# A minibinder for a putative HAD-superfamily hydrolase

The target is a putative hydrolase of the HAD superfamily from Gammaproteobacteria, possibly a single domain of it.

Target sequence: MAKHTIKALLLDYGGVIADEGFQNGLRALSREQGLDEGATLQVAKHAVYDSGFILGWGTEKDLWRMMRDGAGLTGSDTELTRRVLDGFVLRPWMLERVRQLRARGCLTVILSDQSHWLDWLDQRDHFFQYFDHVFNSYHMGKGKRDPALFPEITRLLALSPGEILFVDDMQSNVTRAQSAGWQTIRYRDRASFLEQMARLLG

Starting minibinder, 86 residues: MRRRRVNEKILAQSLVDAYLDIAADNPDDPAEIRRRMREELEQVRRYLLPLSDDQIERILDHLPGGIEQEQAEQKERDVLDALRRR

The site has two main patches. One runs from target Asp36 through a helix bearing Ala39, Gln42 and His46. The other surrounds Gln171 and Ser172 with basic residues: Arg145, Arg176, Arg186 and Arg188.

All structures and binding effects here are computed, not measured. Each mutant is made from the current lead and compared with it, and a swap is carried forward only when it improves the prediction.

## Asp25Gln

Introduce Asp25Gln and predicted binding declines sharply. Asp25, on binder helix 1, forms salt bridges with target Arg186 and Arg188. Losing its charge is the likely cause, though the mutant cannot be placed reliably on the target.

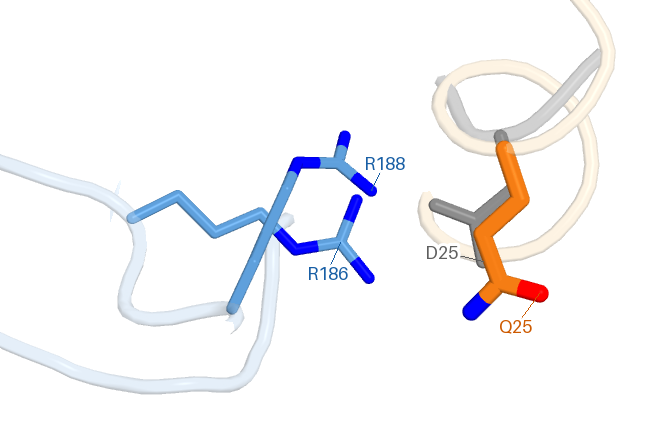
Asp25Gln overlaid on the earlier pose, with the old side chain gray, the new one orange, and target Arg186 and Arg188 blue. Throughout, dashed lines are the polar contacts of just the one model drawn; the description keeps to bonds found in a majority of the models.

## Gly65Asp

With Gly65Asp, computed affinity worsens greatly. Neither residue at this binder loop position holds a target contact, although binder Gln43 loses its packing against target Gln42. The loop may need the backbone freedom of glycine.

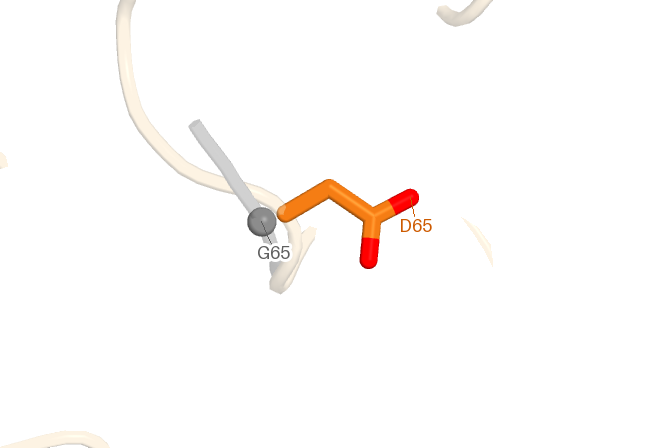
Gly65Asp, with no target residue near enough to draw.

## Gln69Asn

Following Gln69Asn, the design is predicted to bind more weakly. The glutamine on binder helix 4 rests against target Arg176 and Ser179. Asparagine retains only Ser179, presumably because it is one methylene shorter.

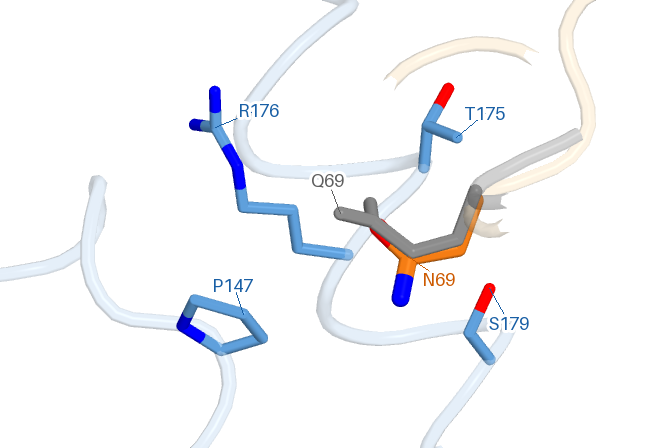
Gln69Asn beside target Pro147, Thr175, Arg176 and Ser179.

## Gln43Lys

The Gln43Lys mutant is predicted to perform far worse than the current lead. Gln43, on binder helix 2, lies against target Gly38, Ala39 and Gln42. The mutant's placement is too uncertain to show what lysine does instead.

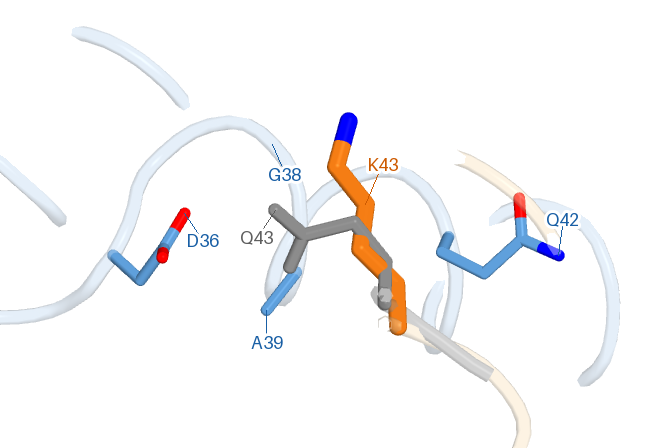
Gln43Lys with target Asp36, Gly38, Ala39 and Gln42.

## Asp25Glu

Asp25Glu is expected to bind much more loosely than the current lead. Glutamate keeps the salt bridge to target Arg186 but loses Arg188, and binder Gln43 and Leu48 slip off target Gln42. Taken with Asp25Gln, this suggests that the arginine pair needs aspartate's short reach, and that charge alone is insufficient.

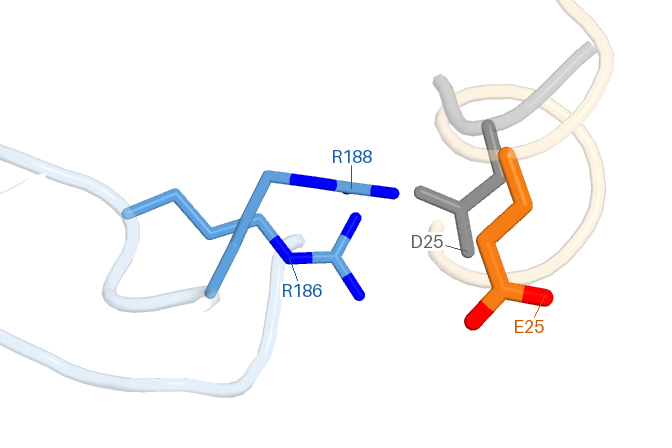
Asp25Glu beside target Arg186 and Arg188.

## Leu48Ser

Introducing Leu48Ser brings a steep decline in modelled binding. Leucine on binder helix 2 covers target Gln42, Val43 and His46, whereas serine only grazes His46. The binder also loses Ser14's hydrogen bond to target Arg145 and Gln43's contact with Gln42. A small polar group seems a poor substitute for nonpolar bulk here.

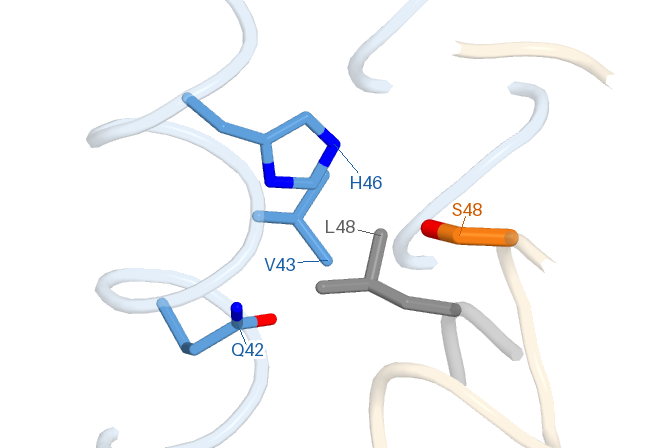
Leu48Ser with target Gln42, Val43 and His46.

## Gln43Met

For Gln43Met, predicted affinity is much worse. Methionine keeps glutamine's contacts with target Gly38 and Ala39, but neither it nor binder Leu48 now lies against target Gln42. With lysine also costly, the neutral amide may help seat helix 2 in this design.

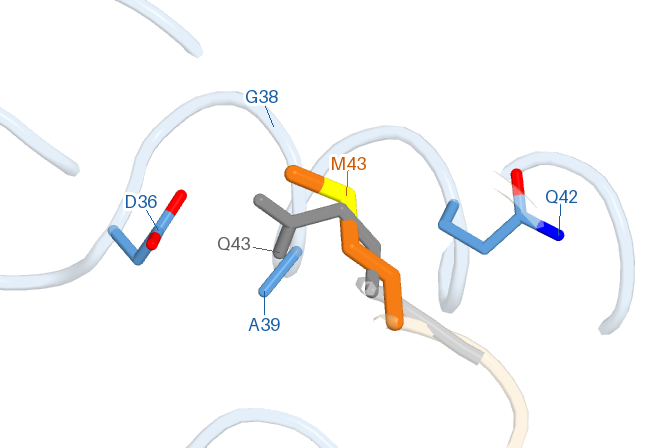
Gln43Met near target Asp36, Gly38, Ala39 and Gln42.

## Ser14Asp

After Ser14Asp, the design is predicted to bind more strongly, and it becomes the current lead. Serine on binder helix 1 hydrogen-bonds to target Arg145. Aspartate forms a salt bridge there and also engages target His46 through packing and a hydrogen bond, so the gain plausibly comes from linking both patches. At target Gln42, packing by binder Gln43 and Val44 gives way to a hydrogen bond from the Val44 backbone.

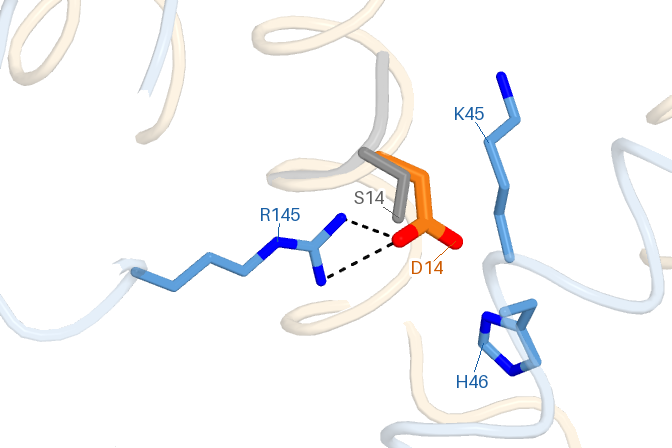
Ser14Asp with target Lys45, His46 and Arg145.

## Ile67Leu

Ile67Leu performs on par with the current lead in the prediction. Isoleucine in this binder loop merely brushes target Gln171 and Thr175, and leucine brushes Thr175 alone, so little appears to be at stake.

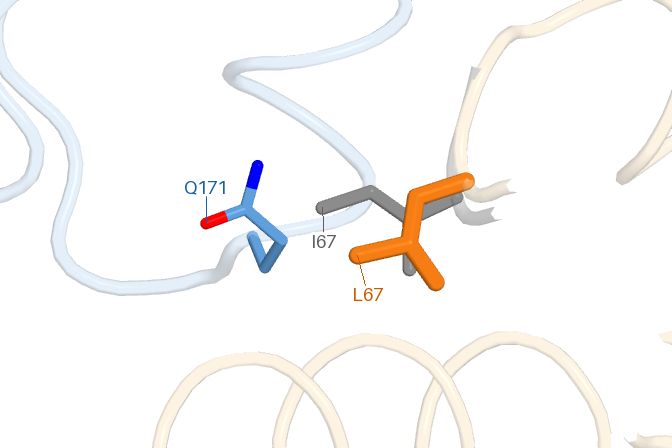
Ile67Leu beside target Gln171.

## Tyr47Trp

Expect Tyr47Trp to bind more loosely than the current lead. Both rings, projecting from binder helix 2, rest on target Ala39. The larger indole may be harder to accommodate, but the contacts reveal no cause.

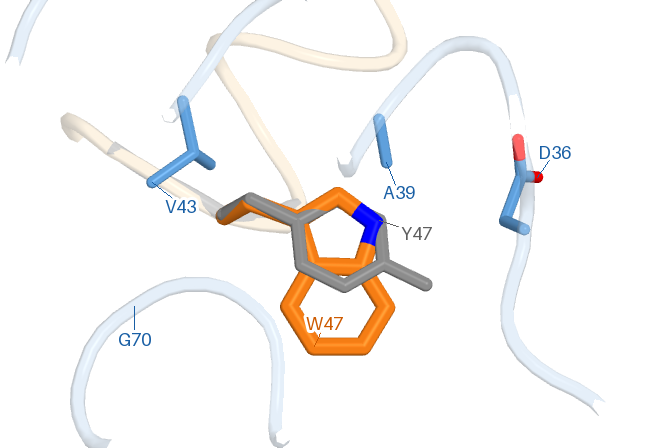
Tyr47Trp with target Asp36, Ala39, Val43 and Gly70.

## Ile10Phe

Introduce Ile10Phe and computed binding declines. Isoleucine on binder helix 1 fits against target His46, Tyr49 and Asp50, while phenylalanine gives up His46. A branched aliphatic group apparently matches this surface better than a flat ring.

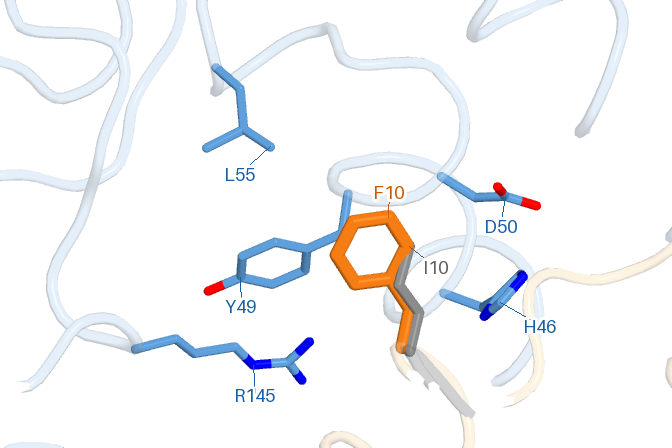
Ile10Phe among target His46, Tyr49, Asp50, Leu55 and Arg145.

## Asp14Pro

With Asp14Pro, predicted affinity worsens severely. Proline touches target Arg145 but forfeits the salt bridge and the contacts with His46. Binder Ile10, Val44 and Leu48 also lose contacts, although Gln13 and Asp21 gain hydrogen bonds to the target backbone. Proline lacks the polar group of serine or aspartate and may also distort helix 1.

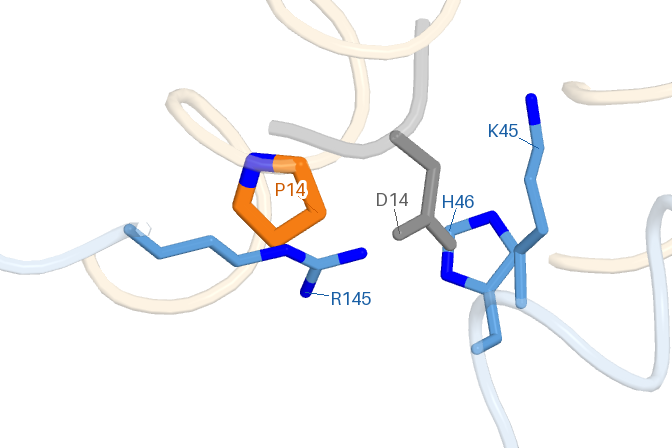
Asp14Pro beside target Lys45, His46 and Arg145.

## Glu73Leu

Following Glu73Leu, modelled binding is about as strong as before. Glutamate on binder helix 4 only skims target Pro147, and leucine has no lasting contact, consistent with a peripheral position.

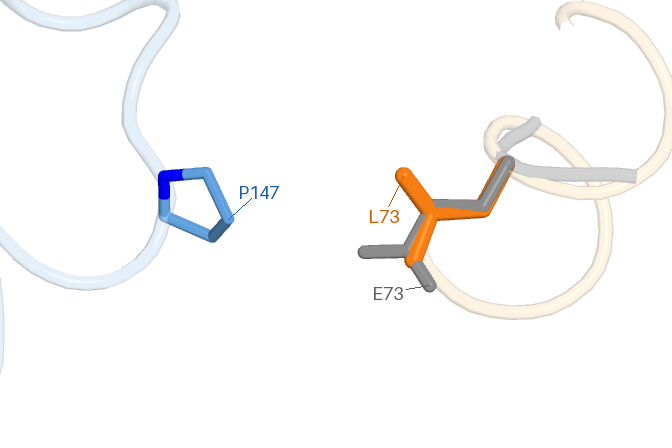
Glu73Leu near target Pro147.

## Glu40Leu

The Glu40Leu mutant is predicted to perform about level with the current lead. On binder helix 2, glutamate's hydrogen bonds to target Gln42 are replaced by leucine packing, and binder Val44 makes a similar exchange. The gains and losses may roughly cancel.

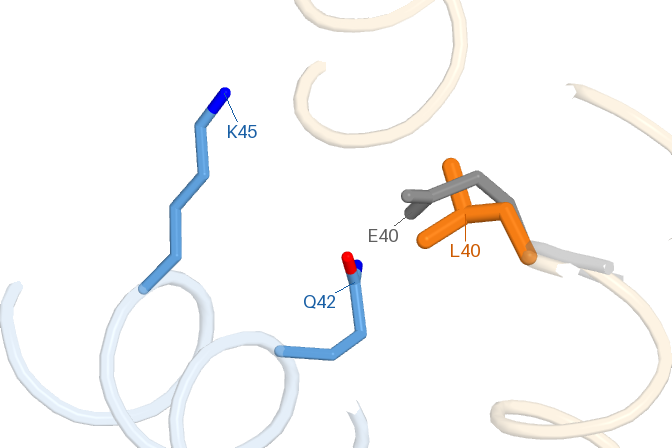
Glu40Leu with target Gln42 and Lys45.

## Arg3Tyr

Arg3Tyr is practically indistinguishable from the current lead in computed affinity. Neither side chain, in the binder's N-terminal loop, engages the target consistently. Binder Asp14 picks up a contact with target Lys45, to no evident benefit.

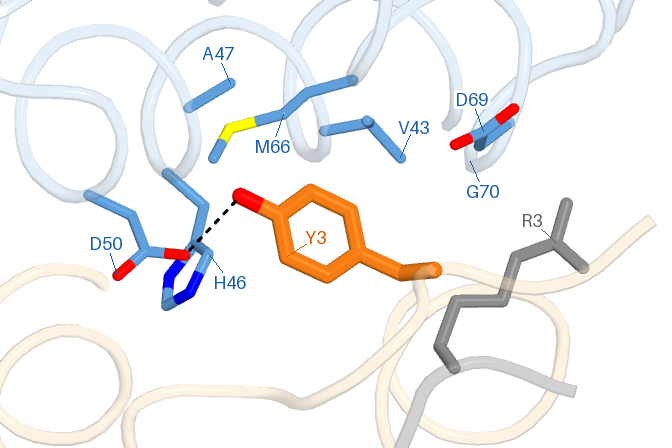
Arg3Tyr with target residues including Val43, His46, Asp50 and Asp69.

## Leu20Asn

Introducing Leu20Asn lowers predicted binding. Leucine on binder helix 1 sits against target Ser172, while asparagine scarcely reaches Gln171 and Ser172. Binder Gln69 trades target Arg176 and Ser179 for Pro147, and binder Asp21 gains a hydrogen bond to the Ser172 backbone. The lost packing probably outweighs these additions.

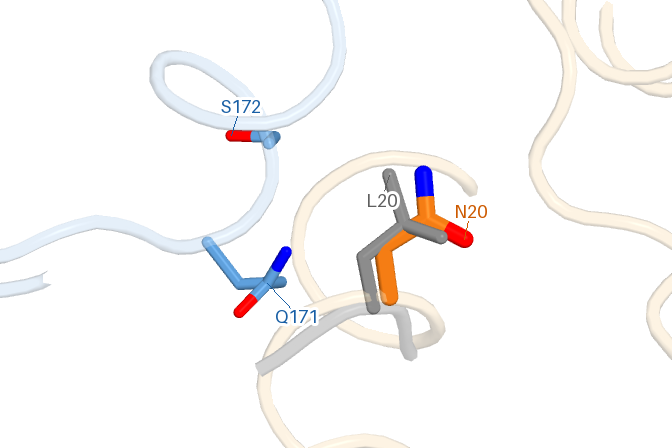
Leu20Asn beside target Gln171 and Ser172.

## Gln43Lys alongside Asp14

When Gln43Lys is made in the current lead, computed affinity is roughly maintained. Glutamine and lysine both lie against target Gly38 and Ala39. The same swap is very costly in the starting design, but with Asp14 present, binder Gln43 has already left target Gln42 and may have less to lose.

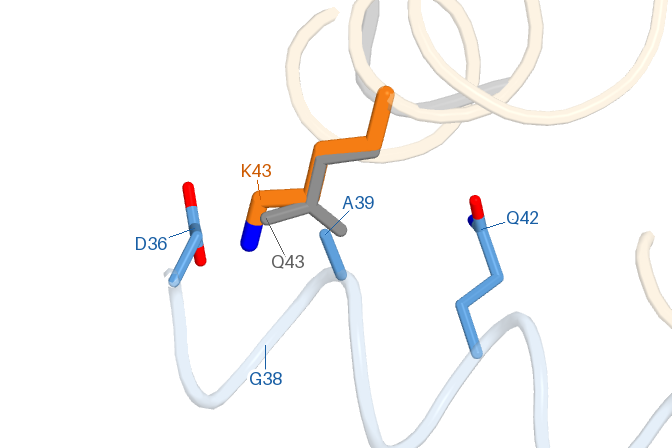
Gln43Lys near target Asp36, Gly38, Ala39 and Gln42.

## Tyr47Gly

Following Tyr47Gly, the design is predicted to bind more strongly, and the swap is kept. Tyrosine leans on target Ala39, whereas glycine only grazes Ala39, Val43 and Gly70. The new contacts lie elsewhere: binder Glu40 forms a salt bridge with target Lys45, binder Asp14 shifts its packing from His46 to Lys45, and binder Asp17 meets target Met170. The backbones of binder Glu40 and Val44 lose their hydrogen bonds to target Gln42. Since tryptophan has the opposite effect, removing bulk may let the binder settle more favorably.

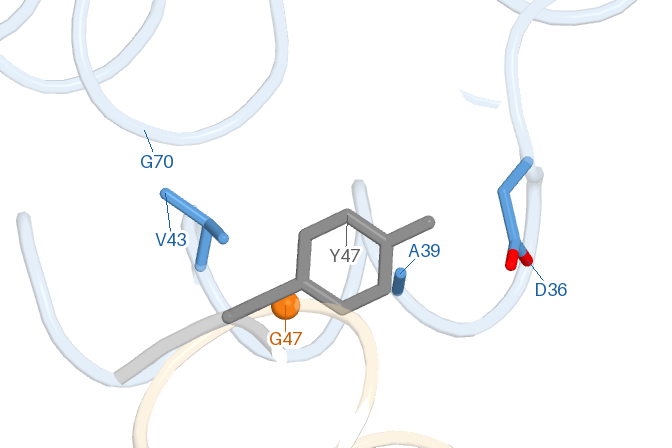
Tyr47Gly with target Asp36, Ala39, Val43 and Gly70.

## What the target asks of a binder

The best design combines Ser14Asp and Tyr47Gly and is predicted to bind far better than the start, with a confidently modelled interface.

Final sequence: MRRRRVNEKILAQDLVDAYLDIAADNPDDPAEIRRRMREELEQVRRGLLPLSDDQIERILDHLPGGIEQEQAEQKERDVLDALRRR

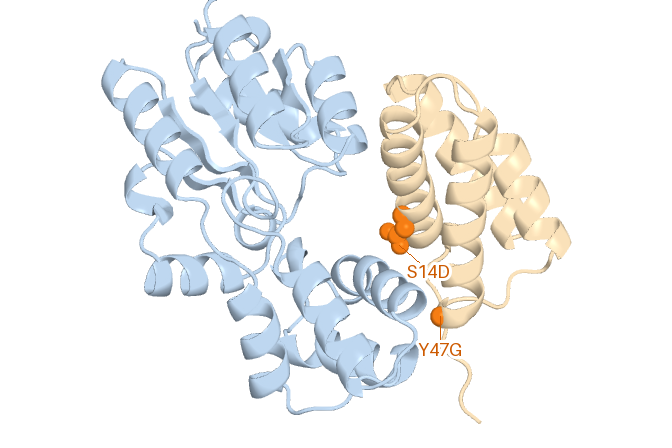
The final complex, with the target pale blue, the binder pale orange, and the Ser14Asp and Tyr47Gly positions as orange spheres.

The predictions favor an acidic face on binder helix 1, opposite the target's arginines. Asp14 pairs with Arg145, Asp17 with Arg145 and Arg176, Asp21 with Arg186, and Asp25 with Arg186 and Arg188. Swaps support aspartate at positions 14 and 25, while the roles of 17 and 21 rest on modelled contacts alone. Further salt bridges join binder Glu40, Arg46 and Glu76 to target Lys45, Asp36 and Arg176, respectively.

For packing, the predictions favor aliphatic side chains at binder Ile10, Leu20 and Leu48, the reach of glutamine at 69, and glycine over an aromatic ring at 47. Glycine is also preferred at 65, and glutamine is the safest choice at 43. Positions 3, 40, 67 and 73 tolerate the swaps tried, although Glu40Leu predates the Lys45 salt bridge. The predictions argue against proline at 14, a longer side chain at 25, phenylalanine at 10, and small polar replacements for the interface leucines.